Designing a minibinder against flagellar protein FlbT

A methionine, its flexible, oily side chain offered up from a helix, was the most distinctive residue of this site on FlbT, a flagellar protein from Rhodospirillales. The mostly helical surface around it mixed leucines and alanines with glutamates and arginines.

Target sequence: MPLKFTLRPGEKVIVNGAVIGRGEEPGSFYLFNKANFLRGREVMKEEKADTIEKKLYLIIQLIYLFPEDAPGNLEKFEIILAETMRHRPDSLTELTEVARLVHSGDYYRALKATAKLF

Starting binder, 68 residues: MKKRFKKVAEKLVKEAKGDPNIMRQAIGIALVTLSGDKEEIEEELKAIKGKSYEELKEIAIELIKEID

Here is the predicted structure of the unmutated complex.
């Protein structure tokens, strides 16, 4: 099933590393294939990642958006995940679910799950 | 991915230092690696609630051995 989406004026999306913005005409878009899709409002900027939970989000985001760099980013993810778990010992279910989603390659849902920890 | 998560679980076991919450997290990572099924993992995490640190450590070590 294709993914259908629209953009508001000035709104941008990232699709497989390419940034797409809306022109002057309104319209719908379809993604006919799987793609690494993220809306601009969902992007964590490095300068905003000032907590361990946001750093966890940021590294998952990098794995998701830049799969060619994944081995290095997965190494960082291992470190950041362990650190987040040590800082949040009472968030067992939530962090285990984040880990599960990353383990299965469902990075978009892992981002959504991580954001619930902010 | 299996080897990476095994290392995370092992690190958590080593760093737990008597904290049962950290040991439960190590168990969670091992379960993710072995099962992948959300509901099975959540049931197992519920079943270990209230176990002693030593019981949790034994469970974590056995699960980590199974990852290979």
């Amino acid at each position: 099933m294709p993914l259908k989406f629209t953009l508001r004026p000035g709104e941008k999306v990232i699709v497989n590393g390419a940034v797409i913005g809306r022109g002057e005409e309104p319209g719908s878009f379809y993604l006919f294939n799987k793609a690494n899709f993220l809306r601009g409002r969902e992007v964590m900027k490095e300068e905003k990642a000032d907590t361990i939970e946001k750093k966890l989000y940021l590294i998952i985001q990098l794995i998701y958006l830049f799969p060619e760099d994944a081995p290095g980013n997965l190494e960082k993810f291992e470190i950041i995940l362990a650190e987040t778990m040590r800082h949040r010992p009472d968030s067992l279910t939530e962090l285990t679910e984040v880990a599960r989603l990353v383990h299965s390659g469902d990075y978009y849902r892992a981002l959504k799950a991580t954001a619930k920890l902010f | 991915m299996k080897k990476r998560f095994k290392k995370v679980a092992e690190k958590l076991v080593k760093e737990a230092k008597g904290d049962p919450n950290i040991m439960r997290q190590a168990i969670g990572i091992a379960l993710v690696t072995l099962s992948g099924d959300k509901e099975e993992i959540e049931e197992e995490l519920k079943a270990i609630k209230g176990k002693s640190y030593e019981e949790l450590k034994e469970i974590a070590i056995e699960l980590i051995k199974e990852i290979d």

None of these binders was made or assayed, so every structure and binding effect is a prediction. Binder helix 1 lay along target Leu74, Glu78 and His103, helix 2 crossed target Met85 and Leu92, and helix 3 met target Thr96, Glu97 and Arg100. Each substitution was made in the best design so far, called the baseline.

1. T33V replaced a threonine in binder helix 2 that only grazed target His103. By the model's reckoning, the variant was a far weaker binder than the baseline. Valine still brushed His103, but binder Lys11 and Arg24 lost contact with target Ala82 and Leu92, respectively. Losing the hydroxyl may have shifted the binder, though the local contacts did not explain so large a drop.

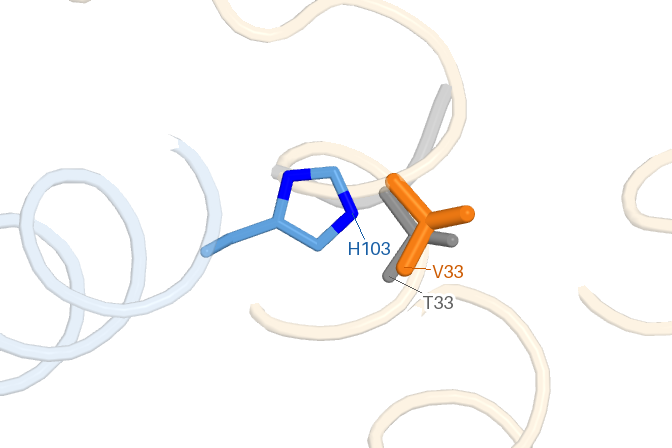
T33V beside target His103, with the old side chain gray, the new one orange and target residues blue. Each close-up shows one of several predicted models, with close polar atoms joined by dashes; some don't hold up in repeat predictions, and the text doesn't count them.

2. E58K reversed a charge in binder helix 4, where the glutamate had no lasting contact with the target. Afterward, predicted affinity was higher, and this variant became the baseline. Lysine made no lasting contact either, so any benefit was presumably indirect, perhaps through overall charge or helix stability.

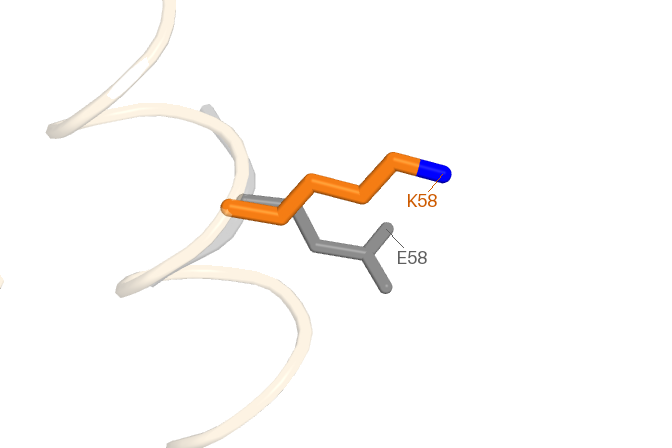
E58K, with no target residue near enough to draw.

3. E42D shortened an acidic side chain in binder helix 3 that rested on target Thr93. As modeled, it appeared to leave binding about the same, and it was not kept. Aspartate only skimmed Thr93, suggesting that this contact contributed little.

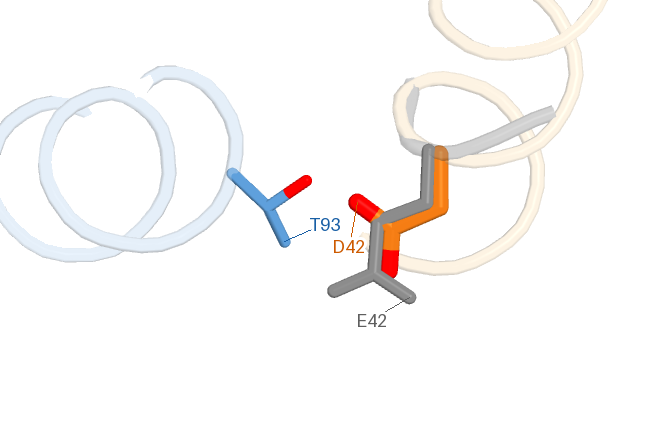
E42D beside target Thr93.

4. I22M put an unbranched side chain in binder helix 2, where isoleucine lightly touched target Arg86. It amounted to a large downgrade in predicted binding. The model found no reliable placement for the binder, leaving no contacts to interpret. Isoleucine's branched shape may have helped support the helix against its neighbors.

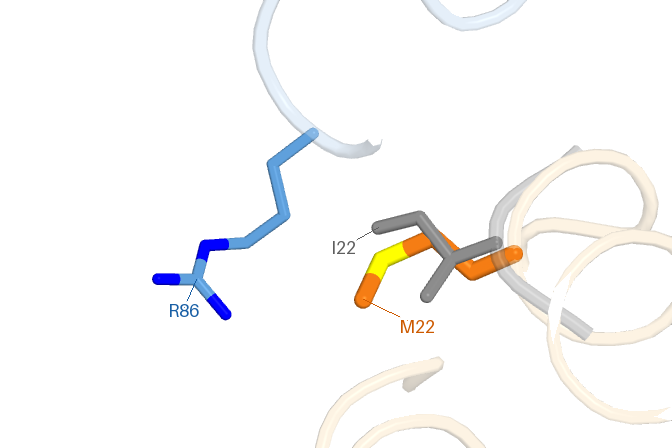
I22M beside target Arg86.

5. R24K exchanged positive residues in binder helix 2, where arginine lay against target Leu92. The substitution largely spared predicted affinity, and the baseline stood. Lysine also lay against Leu92, probably because either residue could offer it a hydrocarbon stem.

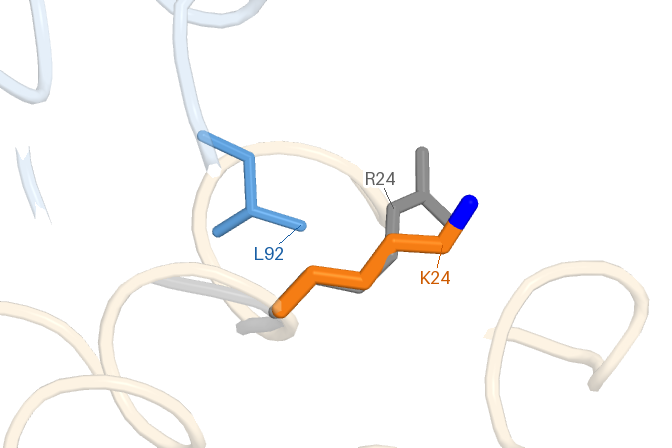
R24K beside target Leu92.

6. F5W enlarged a ring in binder helix 1 that nestled against target Phe77, Ala99 and His103. When binding was computed, the substitution hurt it. Tryptophan kept those partners and added packing and a hydrogen bond with target Glu78, but binder Arg4, Leu12 and Leu45 lost contact with target Leu74, Ala82 and Leu92, respectively. The larger ring likely disturbed the fit elsewhere.

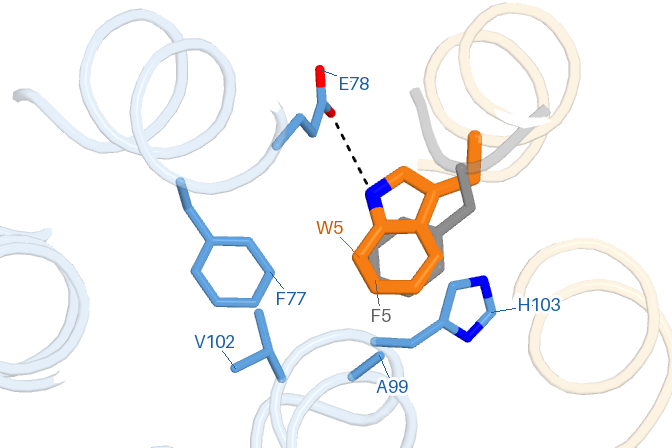
F5W among target Phe77, Glu78, Ala99, Val102 and His103.

7. R24E reversed the charge of the binder arginine lying on target Leu92. The model rated the variant about as good a binder as the baseline, which kept arginine. Glutamate barely reached Leu92, so neither the charge nor close packing seemed important at this position.

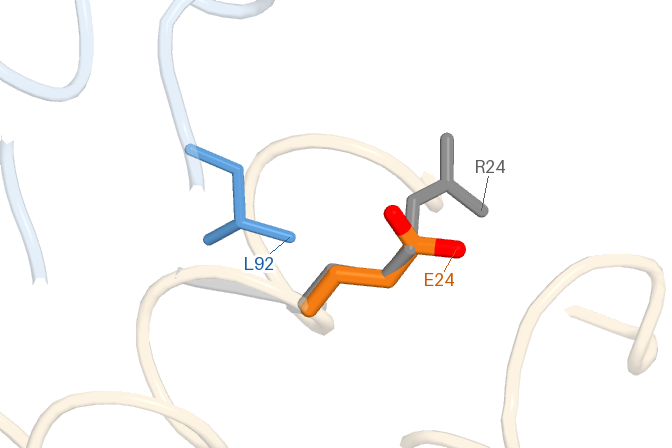
R24E beside target Leu92.

8. I41A trimmed an isoleucine in binder helix 3 that pressed against target Arg100. After the change, predicted affinity was far lower, and no dependable complex emerged. Alanine was probably too small to cover the arginine's nonpolar stem or support the binder's own packing.

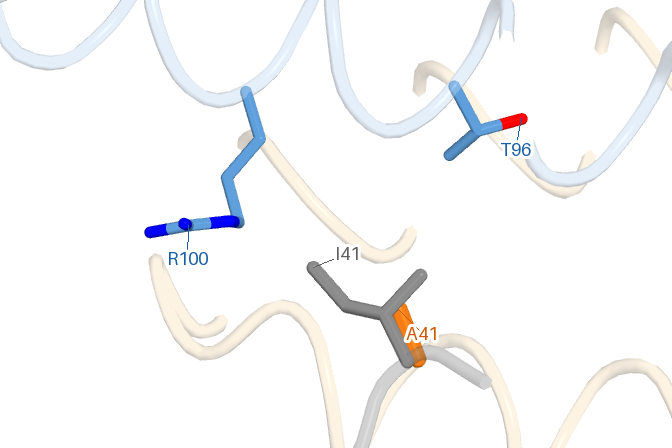
I41A overlaid on the baseline pose, near target Thr96 and Arg100.

9. L45T placed a shorter, more polar residue in binder helix 3, where leucine spanned target Leu92 and Thr96. In the model, it appeared to impair binding. Threonine reached only Leu92. Binder Gln25 gained contact with target Pro89, but binder Leu12 and Arg24 came away from target Ala82 and Leu92. Leucine's reach likely helped seat the binder.

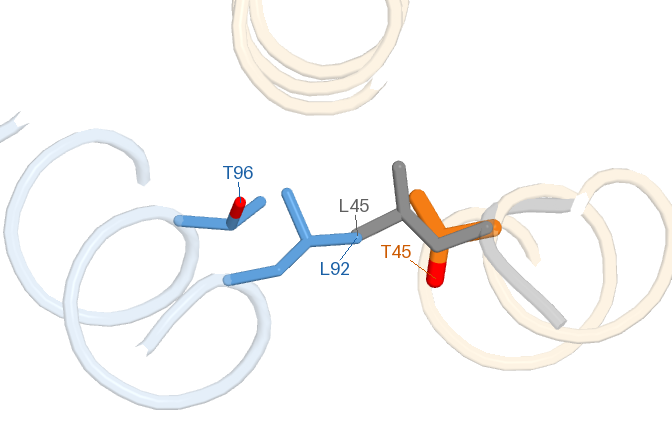
L45T beside target Leu92 and Thr96.

10. V8L lengthened a hydrophobic side chain in binder helix 1 that sat against target Glu78. This was an upgrade to predicted binding, making E58K+V8L the baseline. Leucine only lightly touched target Glu78 and Leu81, and binder Leu12 lost target Ala82, so the contacts did not explain the gain. Leucine's greater preference for helices may have contributed.

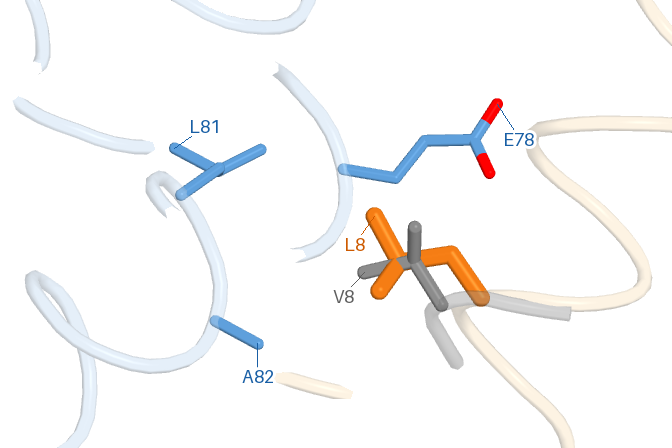
V8L near target Glu78, Leu81 and Ala82.

11. V32Q introduced a longer, polar residue in binder helix 2, where valine fitted against target Ala99, Arg100 and His103. The substitution severely compromised predicted affinity, and the binder's placement became uncertain. This spot probably had too little room for an amide, or too few hydrogen-bond partners.

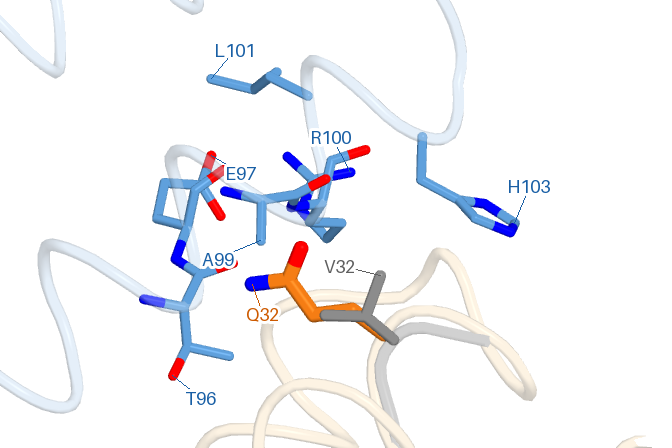
V32Q overlaid on the baseline pose, near target Thr96, Ala99, Arg100 and His103.

12. F5K put a charged chain in place of the binder ring that met target Phe77, Ala99 and His103. In the calculation, it hurt binding badly, with no convincing bound arrangement. Taken with F5W, this suggested that the patch suited a hydrophobic group of about phenylalanine's size.

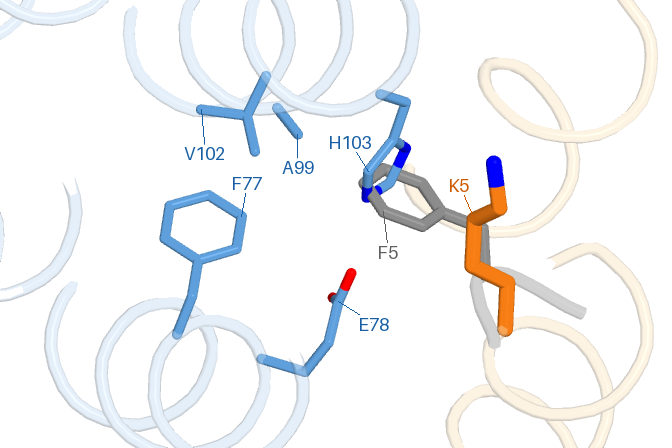
F5K among target Phe77, Glu78, Ala99, Val102 and His103.

13. G28T added a branched side chain in binder helix 2, where glycine just touched target Thr96. By the model's estimate, the variant bound far more weakly than the baseline and could not be placed reliably. The absence of a side chain had probably let the binder and target helices approach closely.

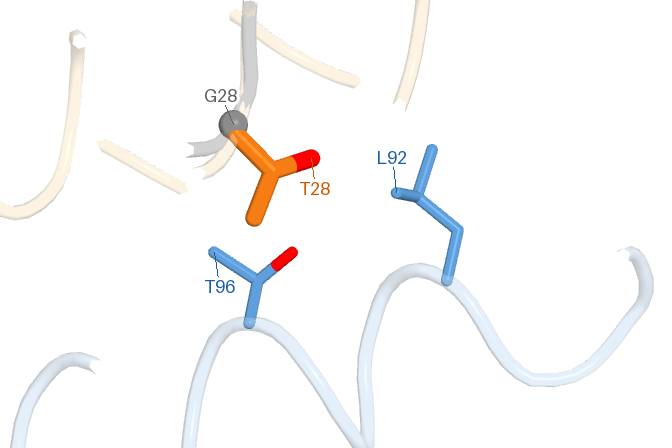
G28T overlaid on the baseline pose, near target Leu92 and Thr96.

14. K38E reversed a charge in binder helix 3, where lysine ran alongside target Glu97 and Arg100. Afterward, the expected affinity was much lower, with no trustworthy complex. Repulsion from target Glu97 was a plausible cause, especially with binder Glu42 already nearby.

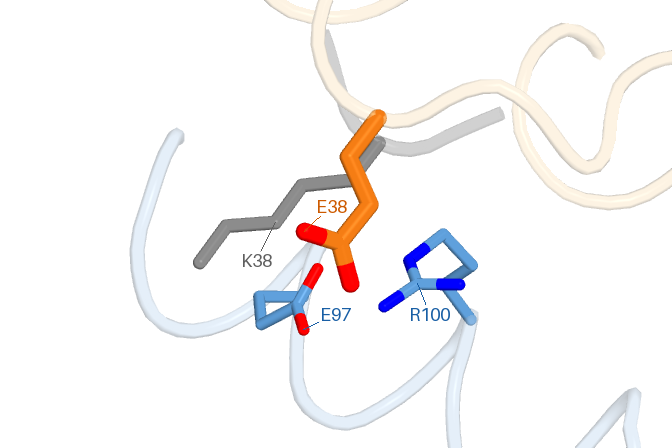
K38E overlaid on the baseline pose, near target Glu97 and Arg100.

15. Q25K replaced a glutamine in binder helix 2 that lay against target Met85 and Leu92 and hydrogen-bonded to the Met85 backbone. As modeled, it appeared to impair binding greatly, leaving the binding mode unresolved. A positive charge may have been poorly tolerated among these nonpolar residues and near target Arg86.

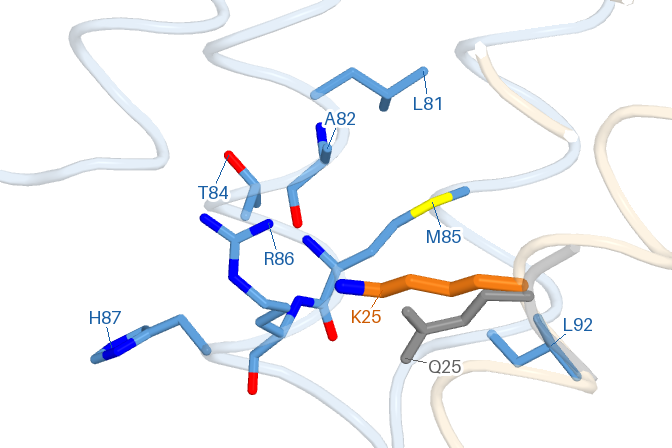
Q25K overlaid on the baseline pose, near target Leu81, Met85, Arg86 and Leu92.

16. Q25E turned the same binder glutamine, between target Met85 and Leu92, into a similarly shaped acid. It was roughly neutral for predicted binding and was not carried forward. Glutamate kept both packing partners but lost the backbone hydrogen bond, while binder Arg24 lost target Leu92. That hydrogen bond therefore seemed dispensable.

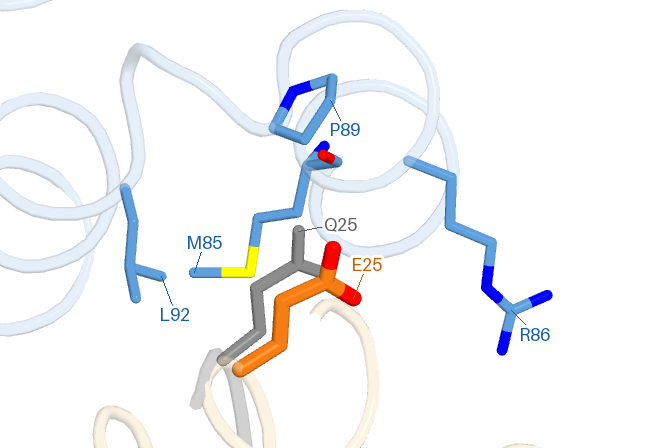
Q25E near target Met85, Arg86, Pro89 and Leu92.

17. L8K placed a positive charge in binder helix 1, where leucine skimmed target Glu78 and Leu81. The substitution sharply compromised computed affinity and gave no credible docking. Having Glu78 nearby was apparently not enough to accommodate lysine. Alongside valine and leucine, this pointed to a preference for nonpolar side chains.

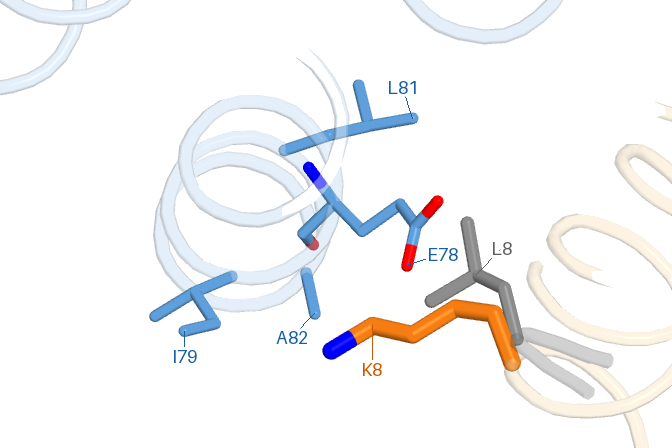
L8K overlaid on the baseline pose, near target Glu78, Ile79, Leu81 and Ala82.

18. Q25F swapped in an aromatic ring for the binder glutamine that contacted target Met85 and Leu92. When evaluated, it helped predicted binding and was kept. Phenylalanine gave up the backbone hydrogen bond but packed against target Leu81, Met85, Leu92 and Leu95, and binder Ile22 also settled onto Met85. The ring likely filled a hydrophobic hollow that glutamine and glutamate had only partly occupied.

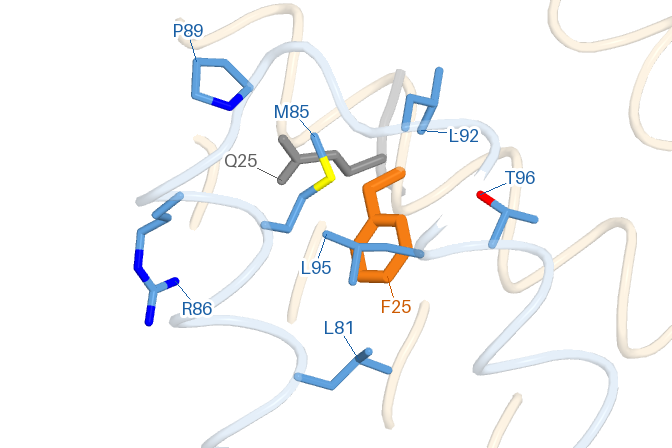
Q25F among target Leu81, Met85, Leu92 and Leu95.

The best design overall was E58K+V8L+Q25F. It was predicted to bind far better than the starting binder, with a confidently modeled interface.

Final sequence: MKKRFKKLAEKLVKEAKGDPNIMRFAIGIALVTLSGDKEEIEEELKAIKGKSYEELKKIAIELIKEID

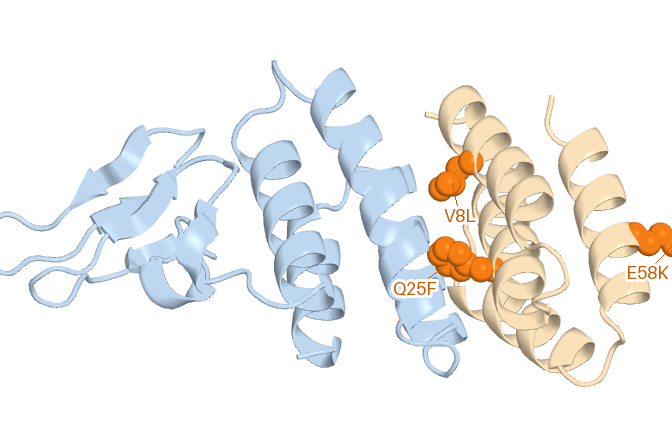
The final complex, with the target pale blue, the binder pale orange and the side chains of E58K+V8L+Q25F as orange spheres.

For this target, the predictions favored hydrophobic side chains sized to their spots. Binder Phe25 covered the target's cluster of leucines around Met85, and binder Phe5 met target Ala99 and His103. Compact binder Val32 and Ile41 lay against target Arg100, while binder Leu45 spanned target Leu92 and Thr96. Elsewhere on the binder, the model preferred leucine at 8, isoleucine at 22, glycine at 28 and threonine at 33, and lysine over glutamate at both 38, beside target Glu97, and 58, away from the interface. Binder positions 24 and 42 tolerated the substitutions tried.

The predictions argued against lysine at binder positions 5, 8 or 25, an acid at 38, extra bulk at 5 or 28, a long polar residue at 32, and smaller side chains at 41 or 45. At positions 5 and 25, they favored a well-fitted nonpolar ring over a side chain that supplied a hydrogen bond.